User: The target is ribose-phosphate diphosphokinase from Ecdysozoa: GFFDIPVDNLYAEPAVLKWIKENIPEWRNSIIVSPDAGGAKRVTSIADRLNVEFALIHKERKKANEVSSMVLVGDVKDRVAILVDDMADTCGTICHAAEKLMDAGATKVYAILTHGIFSGPAISRINNACFEAVVVTNTIPQDGHMRDCPKIQINMEHFLSIG

The starting nanobody is: QVQLQESGGGLVQAGGSLRLSCAAAGRTSGIIMVGWFRQAPGKEREFVGTMLWRSGSTYYADSVKGRFIISRDNAKNTVYLQMNSLKPEDTAVYYCAALSMDGDTDEEYDYWGQGTQVTVSS

This is the structural model for those sequences.
Amino acid sequence: GFFDIPVDNLYAEPAVLKWIKENIPEWRNSIIVSPDAGGAKRVTSIADRLNVEFALIHKERKKANEVSSMVLVGDVKDRVAILVDDMADTCGTICHAAEKLMDAGATKVYAILTHGIFSGPAISRINNACFEAVVVTNTIPQDGHMRDCPKIQINMEHFLSIG
Amino acid sequence: QVQLQESGGGLVQAGGSLRLSCAAAGRTSGIIMVGWFRQAPGKEREFVGTMLWRSGSTYYADSVKGRFIISRDNAKNTVYLQMNSLKPEDTAVYYCAALSMDGDTDEEYDYWGQGTQVTVSS
């Protein structure tokens, strides 16, 4: 009714926080990472709630005729890096981000996504990437994806989608 | 609403130094990051560097890395750009920009200052 709180936002963030605390033993030594600038607000909110730092992967423009390259802002060395994003489809961006985080000294990399579309080369990319786990909600059926990619896990604290 | 005001620009000889200030006013509690940009006459605005507000972590464009340093004074809500070993090609109007939790744009930065002129003579 009129008194409803925006359930999607409140439920999604609590579910992410709960999953992290229950499934990543070293979560107090983690850093929450946005794979682009657009997710910085979401990642900052999660990092605040966990009392950890955040990092940002930023596109660098106009570098030697390259269209783009990923640059990490933030210190992930010796920390568990937790990528958080709304969705992933073909997964080029999140897999490249995971590689960048490992190269920068992260001890493990997780991805936590609301929607795992995982089309095209996504499954092959995740299988070859350095994720400890790729966690999704069940807003899109995942049975086939999980069969072909053991890194994919369902967050049992399901995201309520009303609308 | 965040308002940004740059200051500290001026004329300096090549090899010299300047420190720019970016004072933030208004609802500053939600600032996530502050970036510096510059625009030379007839050219597109280019990225100089950025600092994540909470950690202080910085990143710089290759053209300024090692010469420019971003820092801040938490008590004054002020970000600084220390520019050393200045070159004539550093001549530009310098802008600061902030991303804030209370901003409502889809842009990388929500708020922009009006700029301060830096001129480096040879």
């Amino acid at each position: 009714g009129f008194f409803d709180i925006p359930v999607d936002n409140l439920y999604a963030e609590p579910a992410v926080l709960k999953w992290i605390k229950e499934n990543i033993p070293e979560w107090r030594n983690s850093i929450i990472v946005s794979p682009d600038a657009g997710g910085a607000k979401r990642v900052t909110s999660i990092a605040d709630r966990l009392n950890v730092e955040f990092a940002l992967i930023h596109k660098e423009r106009k570098k030697a005729n390259e269209v783009s390259s990923m640059v990490l802002v933030g210190d992930v060395k010796d920390r568990v890096a937790i990528l958080v994003d709304d969705m992933a489809d073909t997964c080029g961006t999140i897999c490249h981000a995971a590689e960048k985080l490992m190269d920068a000294g992260a001890t493990k990399v997780y991805a936590i996504l609301t929607h795992g579309i995982f089309s095209g080369p996504a499954i092959s990319r995740i299988n070859n990437a350095c994720f400890e786990a790729v966690v999704v909600t069940n807003t899109i059926p995942q049975d086939g994806h999980m069969r072909d990619c053991p890194k994919i896990q369902i967050n049992m604290e399901h995201f309520l989608s009303i609308g | 609403q965040v308002q940004l005001q740059e200051s500290g620009g001026g004329l300096v000889q090549a090899g010299g130094s300047l420190r720019l200030s970016c004072a933030a006013a208004g609802r500053t509690s939600g600032i996530i990051m502050v970036g510096w940009f510059r625009q030379a006459p007839g050219k597109e605005r280019e990225f100089v560097g950025t600092m994540l507000w909470r950690s202080g972590s910085t990143y710089y464009a290759d053209s300024v890395k090692g010469r420019f340093i971003i820092s801040r004074d938490n008590a004054k809500n002020t970000v600084y750009l220390q520019m050393n070993s200045l070159k004539p090609e550093d001549t530009a109007v310098y802008y600061c920009a902030a991303l804030s939790m209370d901003g409502d744009t889809d842009e990388e930065y929500d708020y922009w200052g009006q700029g301060t002129q830096v001129t480096v003579s040879s």

Expert: All structures and effects here are computed predictions, unconfirmed by experiment.

User: Numbering each chain sequentially, the first design mutates nanobody isoleucine 32 to threonine, serine 100 to tryptophan and glutamate 108 to valine. On the target, Ile32 touches Ala40, Lys41 and Phe54, Ser100's backbone hydrogen-bonds to Lys41, and Glu108 meets Ala37 and hydrogen-bonds to His58. Any binding penalty?

Expert: Yes, a predicted penalty, with no reliable pose. Lost packing, added bulk or the missing carboxylate could each contribute.

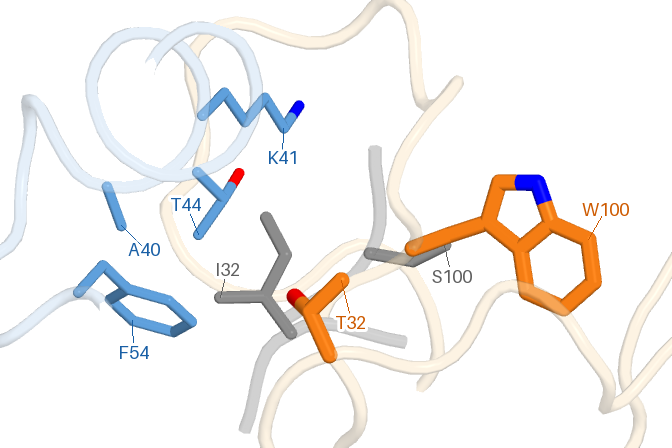
Isoleucine 32 to threonine and serine 100 to tryptophan near target Lys41 and Phe54, with old side chains gray, new ones orange and target residues blue. Throughout, dashed lines are the polar contacts of just the one model drawn; the discussion ignores those that don't recur across predictions.

User: Next come isoleucine 32 to leucine, tyrosine 59 to phenylalanine and glycine 103 to aspartate. Tyr59 hydrogen-bonds to target Glu60 and touches Val71 and Val73; Gly103's backbone bonds to Lys41. How is binding favourability affected?

Expert: It drops sharply in the prediction, and placement is uncertain. Losing tyrosine's hydroxyl or glycine's flexibility may matter.

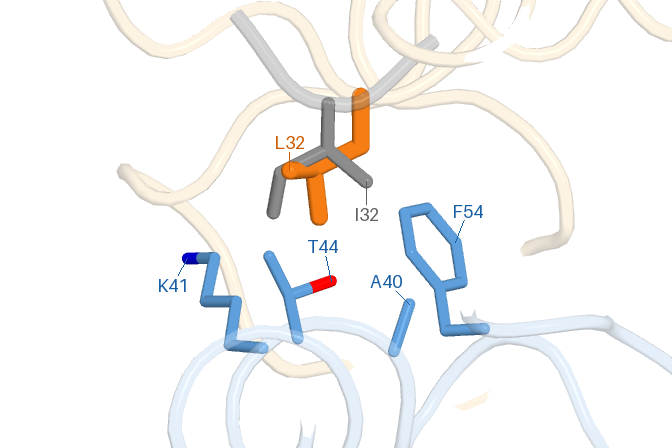
Isoleucine 32 to leucine beside target Ala40, Lys41 and Phe54.

User: I only have budget for improvements. Leu52 contacts target Phe54 and Val73, Arg54 forms salt bridges with Asp48 and Glu53, and Leu99 touches Lys41. Does leucine 52 to phenylalanine, arginine 54 to lysine and leucine 99 to threonine qualify?

Expert: It doesn't; predicted binding falls steeply, without a trustworthy pose. Lysine keeps the charge but may not reproduce arginine's hydrogen bonding.

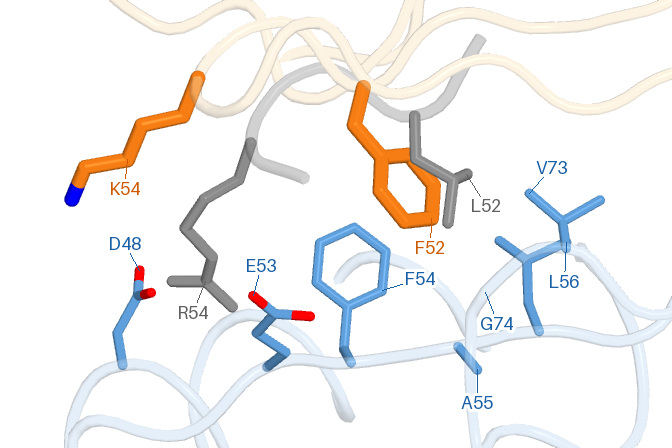
Leucine 52 to phenylalanine and arginine 54 to lysine near target Asp48, Phe54 and Val73.

User: Take serine 55 to threonine, glutamate 108 to proline and aspartate 110 to glutamate. Ser55 grazes target Glu53, and Asp110 pairs with Lys41. Is affinity gained or lost?

Expert: Neither; predicted affinity is about unchanged, so the starting design stays. Glu110 keeps the salt bridge, while Pro108 touches target Ala37 without bonding to His58. New contacts, including Met101 against target Thr44, may compensate.

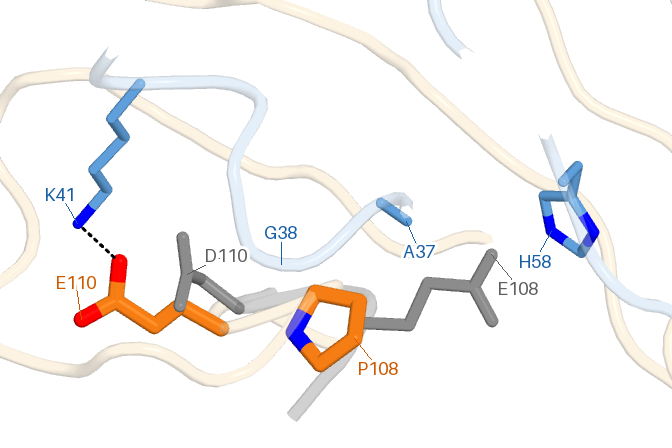
Glutamate 108 to proline and aspartate 110 to glutamate near target Ala37, Lys41 and His58.

User: Combine serine 55 to threonine, tyrosine 59 to phenylalanine and aspartate 110 to asparagine, at the contacts with target Glu53, Glu60 and Lys41. How does this bind compared with the incumbent?

Expert: Far more weakly, by prediction, with no settled pose. Thr55 was tolerated before, so the missing hydroxyl or charge seems likelier to matter.

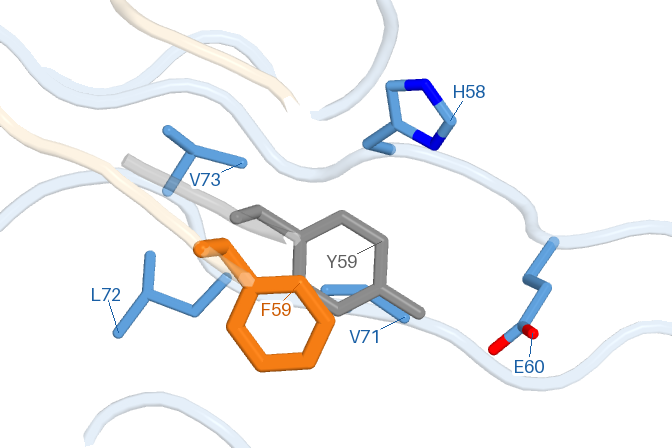
Tyrosine 59 to phenylalanine near target Glu60, Val71 and Val73.

User: Now threonine 58 to alanine, methionine 101 to leucine and threonine 105 to serine. Thr58 brushes target Val73, Met101 rests against Lys41, and Thr105 has no lasting partner. Any penalty?

Expert: None; it's a predicted bonus, and this becomes the incumbent. Leu101 touches target Lys41 and adds a backbone hydrogen bond to it, while Ser100 loses its own. Ala58 and Ser105 make no stable contacts. Leucine may suit lysine's hydrocarbon stem, though no mutation is isolated.

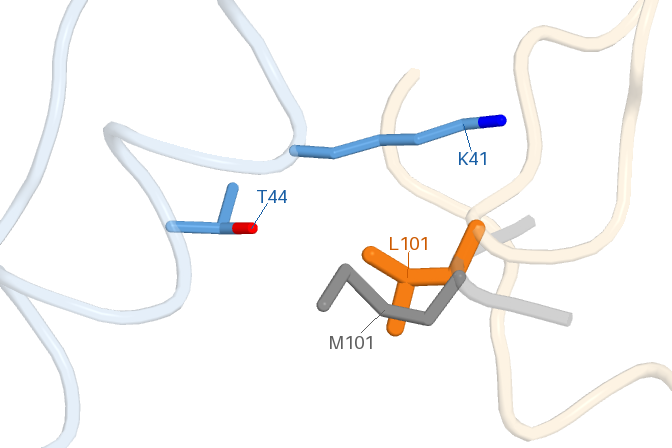
Methionine 101 to leucine beside target Lys41 and Thr44.

User: Consider methionine 33 to leucine, serine 55 to threonine and aspartate 104 to serine. Met33 touches target Leu56 and His58; the others skim Glu53 and Lys41. What happens to favourability?

Expert: It goes down greatly in the model. Leu33 retains target Leu56 but loses His58, and Leu101's backbone bond to Lys41 disappears, possibly loosening CDR3.

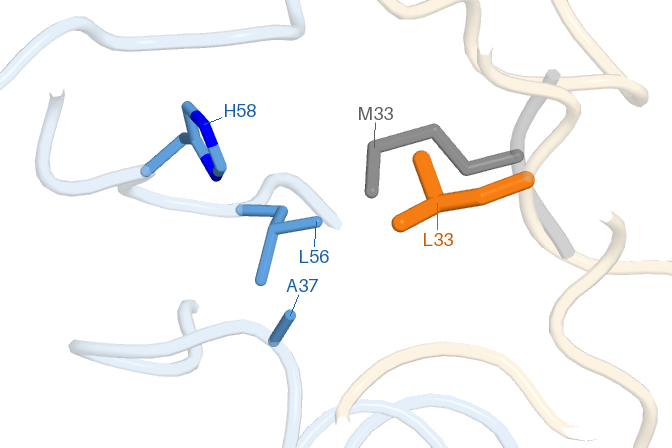
Methionine 33 to leucine near target Leu56 and His58.

User: Arg54 bridges to target Asp48 and Glu53, Leu101 holds Lys41, and Glu108 bonds to His58 and Lys59. Is arginine 54 to asparagine, leucine 101 to tyrosine and glutamate 108 to asparagine worth my budget?

Expert: No; predicted binding goes down. Tyr101 gains a hydrogen bond to target Thr44 and Asn108 keeps the one to Lys59, but short, neutral Asn54 loses the salt bridges, a plausible cost.

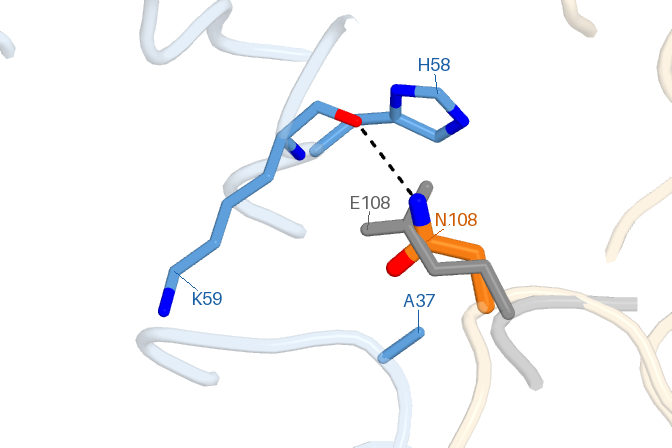
Glutamate 108 to asparagine near target Ala37, His58 and Lys59.

User: Try tyrosine 59 to phenylalanine, leucine 101 to isoleucine and tyrosine 109 to threonine. Tyr59 now touches only target Val71, Leu101 holds Lys41, and Tyr109 hydrogen-bonds to His58. Does affinity rise or fall?

Expert: Predicted affinity falls heavily, and the pose is unresolved. Every Phe59 design has lost ground, but the incumbent lacks the bond to target Glu60, so that cannot explain them all. Threonine may be too short to reach His58.

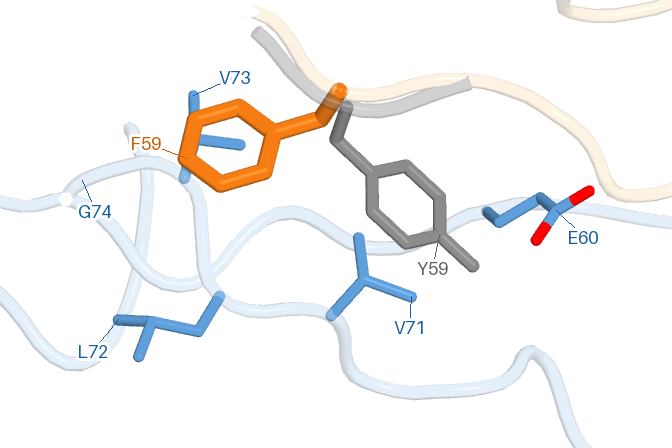
Tyrosine 59 to phenylalanine, laid onto the earlier pose, near target Glu60 and Val71.

User: Describe binding with arginine 54 to leucine, glycine 103 to arginine and aspartate 104 to glutamate. Arg54 pairs with target Asp48 and Glu53, Gly103's backbone bonds to Lys41, and Asp104 grazes that lysine.

Expert: It is predicted to bind much more weakly than the incumbent, with no dependable placement. Leucine cannot form salt bridges, and Arg103 may repel target Lys41.

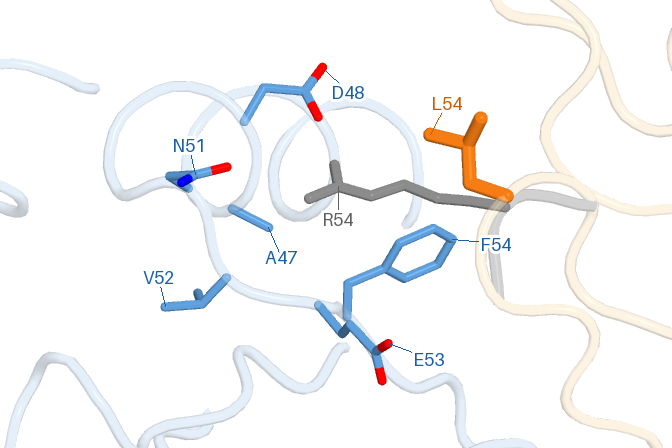
Arginine 54 to leucine near target Asp48, Glu53 and Phe54.

User: Any penalty from methionine 33 to leucine, aspartate 104 to serine and aspartate 110 to glutamate? Met33 contacts target Leu56 and His58, Asp104 skims Lys41, and Asp110 now lacks a steady partner.

Expert: None; predicted binding improves, making this the incumbent. The pose shifts, and Leu33 touches target Leu56, His58 and Val73, while Ser104 and Glu110 have no persistent contacts. Framework Glu44 hydrogen-bonds to target Asn65, and Arg45 and Phe47 pair backbones with target Ala64 and Lys62, which may explain the gain. Leu33 and Ser104 fared badly alongside Thr55, so context appears important.

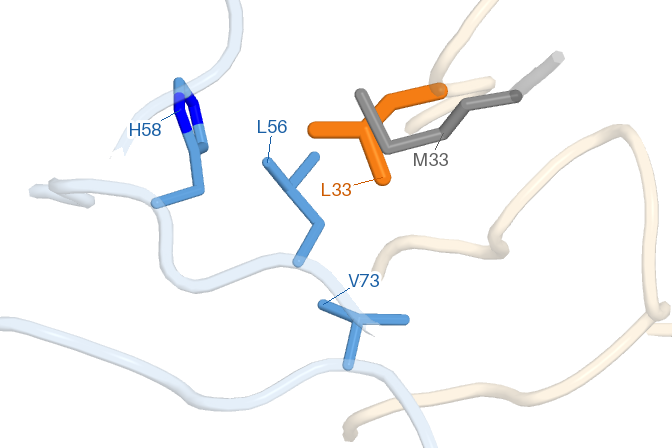
Methionine 33 to leucine beside target Leu56, His58 and Val73.

User: Next are leucine 33 to alanine, leucine 52 to arginine and aspartate 106 to glycine. Both leucines contact target Leu56 and Val73, and Asp106 touches Gly38. How does favourability respond?

Expert: It plunges in the prediction, leaving the pose in doubt. Alanine probably underfills this hydrophobic patch, while arginine would bury a charge there.

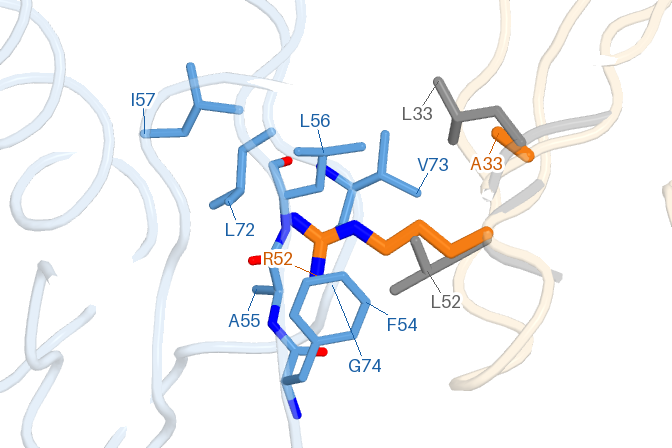
Leucine 52 to arginine and leucine 33 to alanine, laid onto the earlier pose, near target Phe54, Leu56 and Val73.

User: Ile32 touches target Ala40, Leu33 covers Leu56, His58 and Val73, and Glu108 brushes Arg61. Does isoleucine 32 to histidine, leucine 33 to tryptophan and glutamate 108 to glycine earn a place in my budget?

Expert: It doesn't; predicted binding is far weaker, in a different pose. His32 and Trp33 both meet target Phe54, and Trp33 leaves His58. The rings may be too bulky for the previous arrangement.

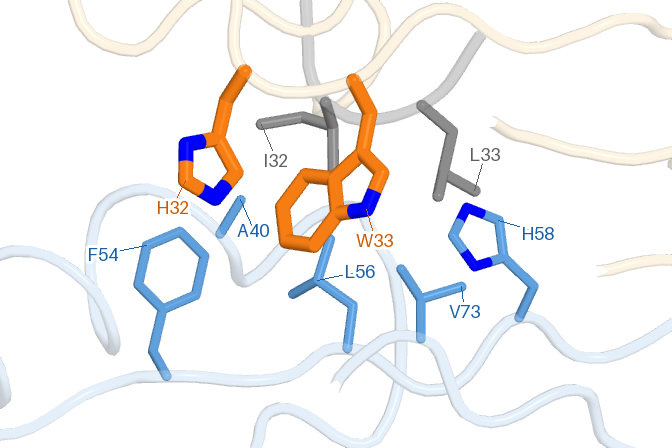
Leucine 33 to tryptophan and isoleucine 32 to histidine near target Phe54, Leu56 and His58.

User: Take arginine 54 to threonine, leucine 101 to phenylalanine and tyrosine 109 to phenylalanine. Arg54 pairs with target Asp48, Leu101 touches Lys41, and Tyr109 now hydrogen-bonds to Glu60. Gain or loss?

Expert: A large loss of predicted affinity. Phe101 touches target Ala40 and Lys41, but the bonds to Asp48, Glu60, Ala64 and Asn65 vanish. Extra packing apparently cannot replace them.

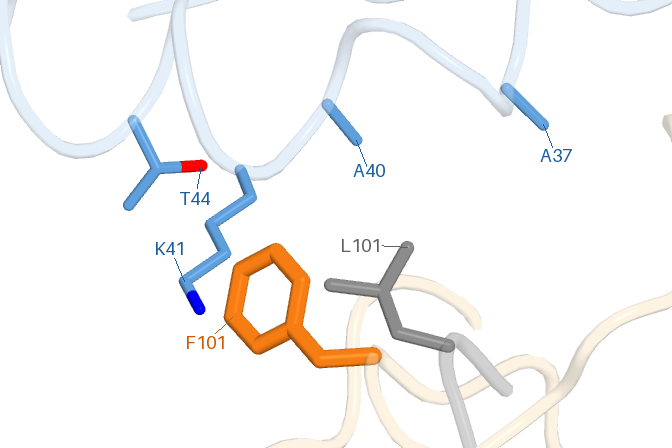
Leucine 101 to phenylalanine near target Ala40 and Lys41.

User: How does leucine 52 to phenylalanine, serine 57 to leucine and glutamate 107 to methionine compare with the incumbent? Leu52 lies against target Phe54, Leu56 and Val73, Ser57 skims Val73 through Asp75, and Glu107 grazes His58.

Expert: Modelled binding is much weaker, with no credible pose. Both Phe52 designs fare poorly, hinting at limited room there.

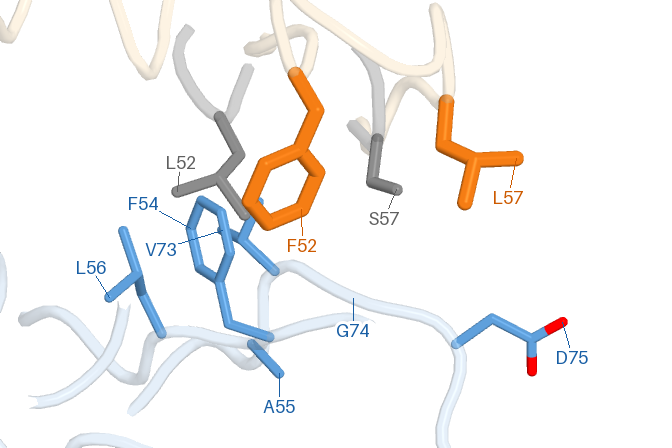
Leucine 52 to phenylalanine and serine 57 to leucine near target Phe54, Val73 and Asp75.

User: Any penalty from glycine 56 to serine, alanine 58 to threonine and leucine 101 to methionine? Gly56 has no steady partner, Ala58 brushes target Val73, and Leu101 touches Lys41.

Expert: Yes, a large predicted one. Those contacts persist, but the pose shifts and the framework bonds to target Ala64 and Asn65 disappear. Local contacts don't explain the shift.

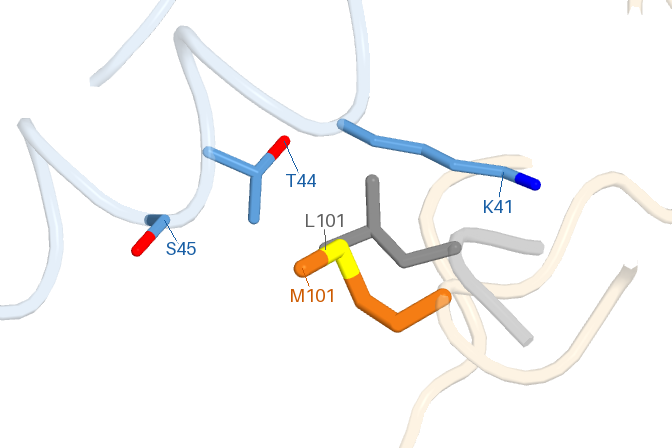
Leucine 101 to methionine near target Lys41 and Thr44, with the old binder laid onto the new pose.

User: Consider leucine 52 to methionine, serine 57 to phenylalanine and glutamate 107 to histidine. Leu52 sits on target Phe54, Leu56 and Val73; the others lightly touch Val73 through Asp75, and His58. How is favourability affected?

Expert: It goes down in the prediction. Met52 adds target Ala55, and Phe57 presses against Val73, Gly74 and Asp75. The contacts grow, so they don't explain the decline.

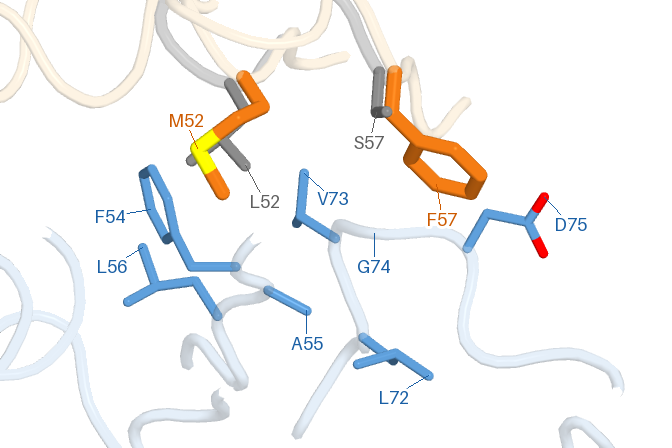
Leucine 52 to methionine and serine 57 to phenylalanine near target Phe54, Val73 and Asp75.

User: Which design is best overall, and what does this target want?

Expert: The incumbent, carrying Leu33, Ala58, Leu101, Ser104, Ser105 and Glu110, is predicted to bind far better than the start, with a moderately confident interface: QVQLQESGGGLVQAGGSLRLSCAAAGRTSGIILVGWFRQAPGKEREFVGTMLWRSGSAYYADSVKGRFIISRDNAKNTVYLQMNSLKPEDTAVYYCAALSLDGSSDEEYEYWGQGTQVTVSS

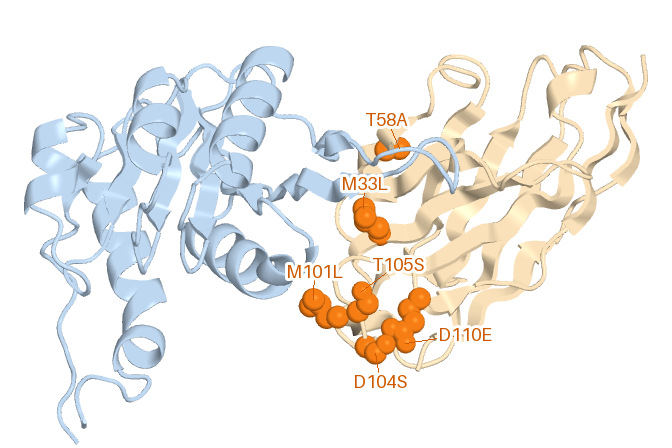
The final complex, with the target pale blue, the nanobody pale orange and changed side chains as orange spheres.

The predictions favor medium-sized aliphatic side chains at nanobody positions 33 and 52, covering target Phe54, Leu56 and Val73, and leucine at 101 against target Lys41. They favor Arg54 opposite target Asp48, Tyr59 on Val71 and Tyr109 bonding to Glu60, with framework Glu44, Arg45 and Phe47 holding the target's Lys62 to Asn65 loop.

Since mutations always came in groups, individual preferences remain inferences. The predictions disfavor rings at 33, 52 or 101, shrinking 33, charging 52, replacing Arg54 and stripping the hydroxyl from Tyr59 or Tyr109.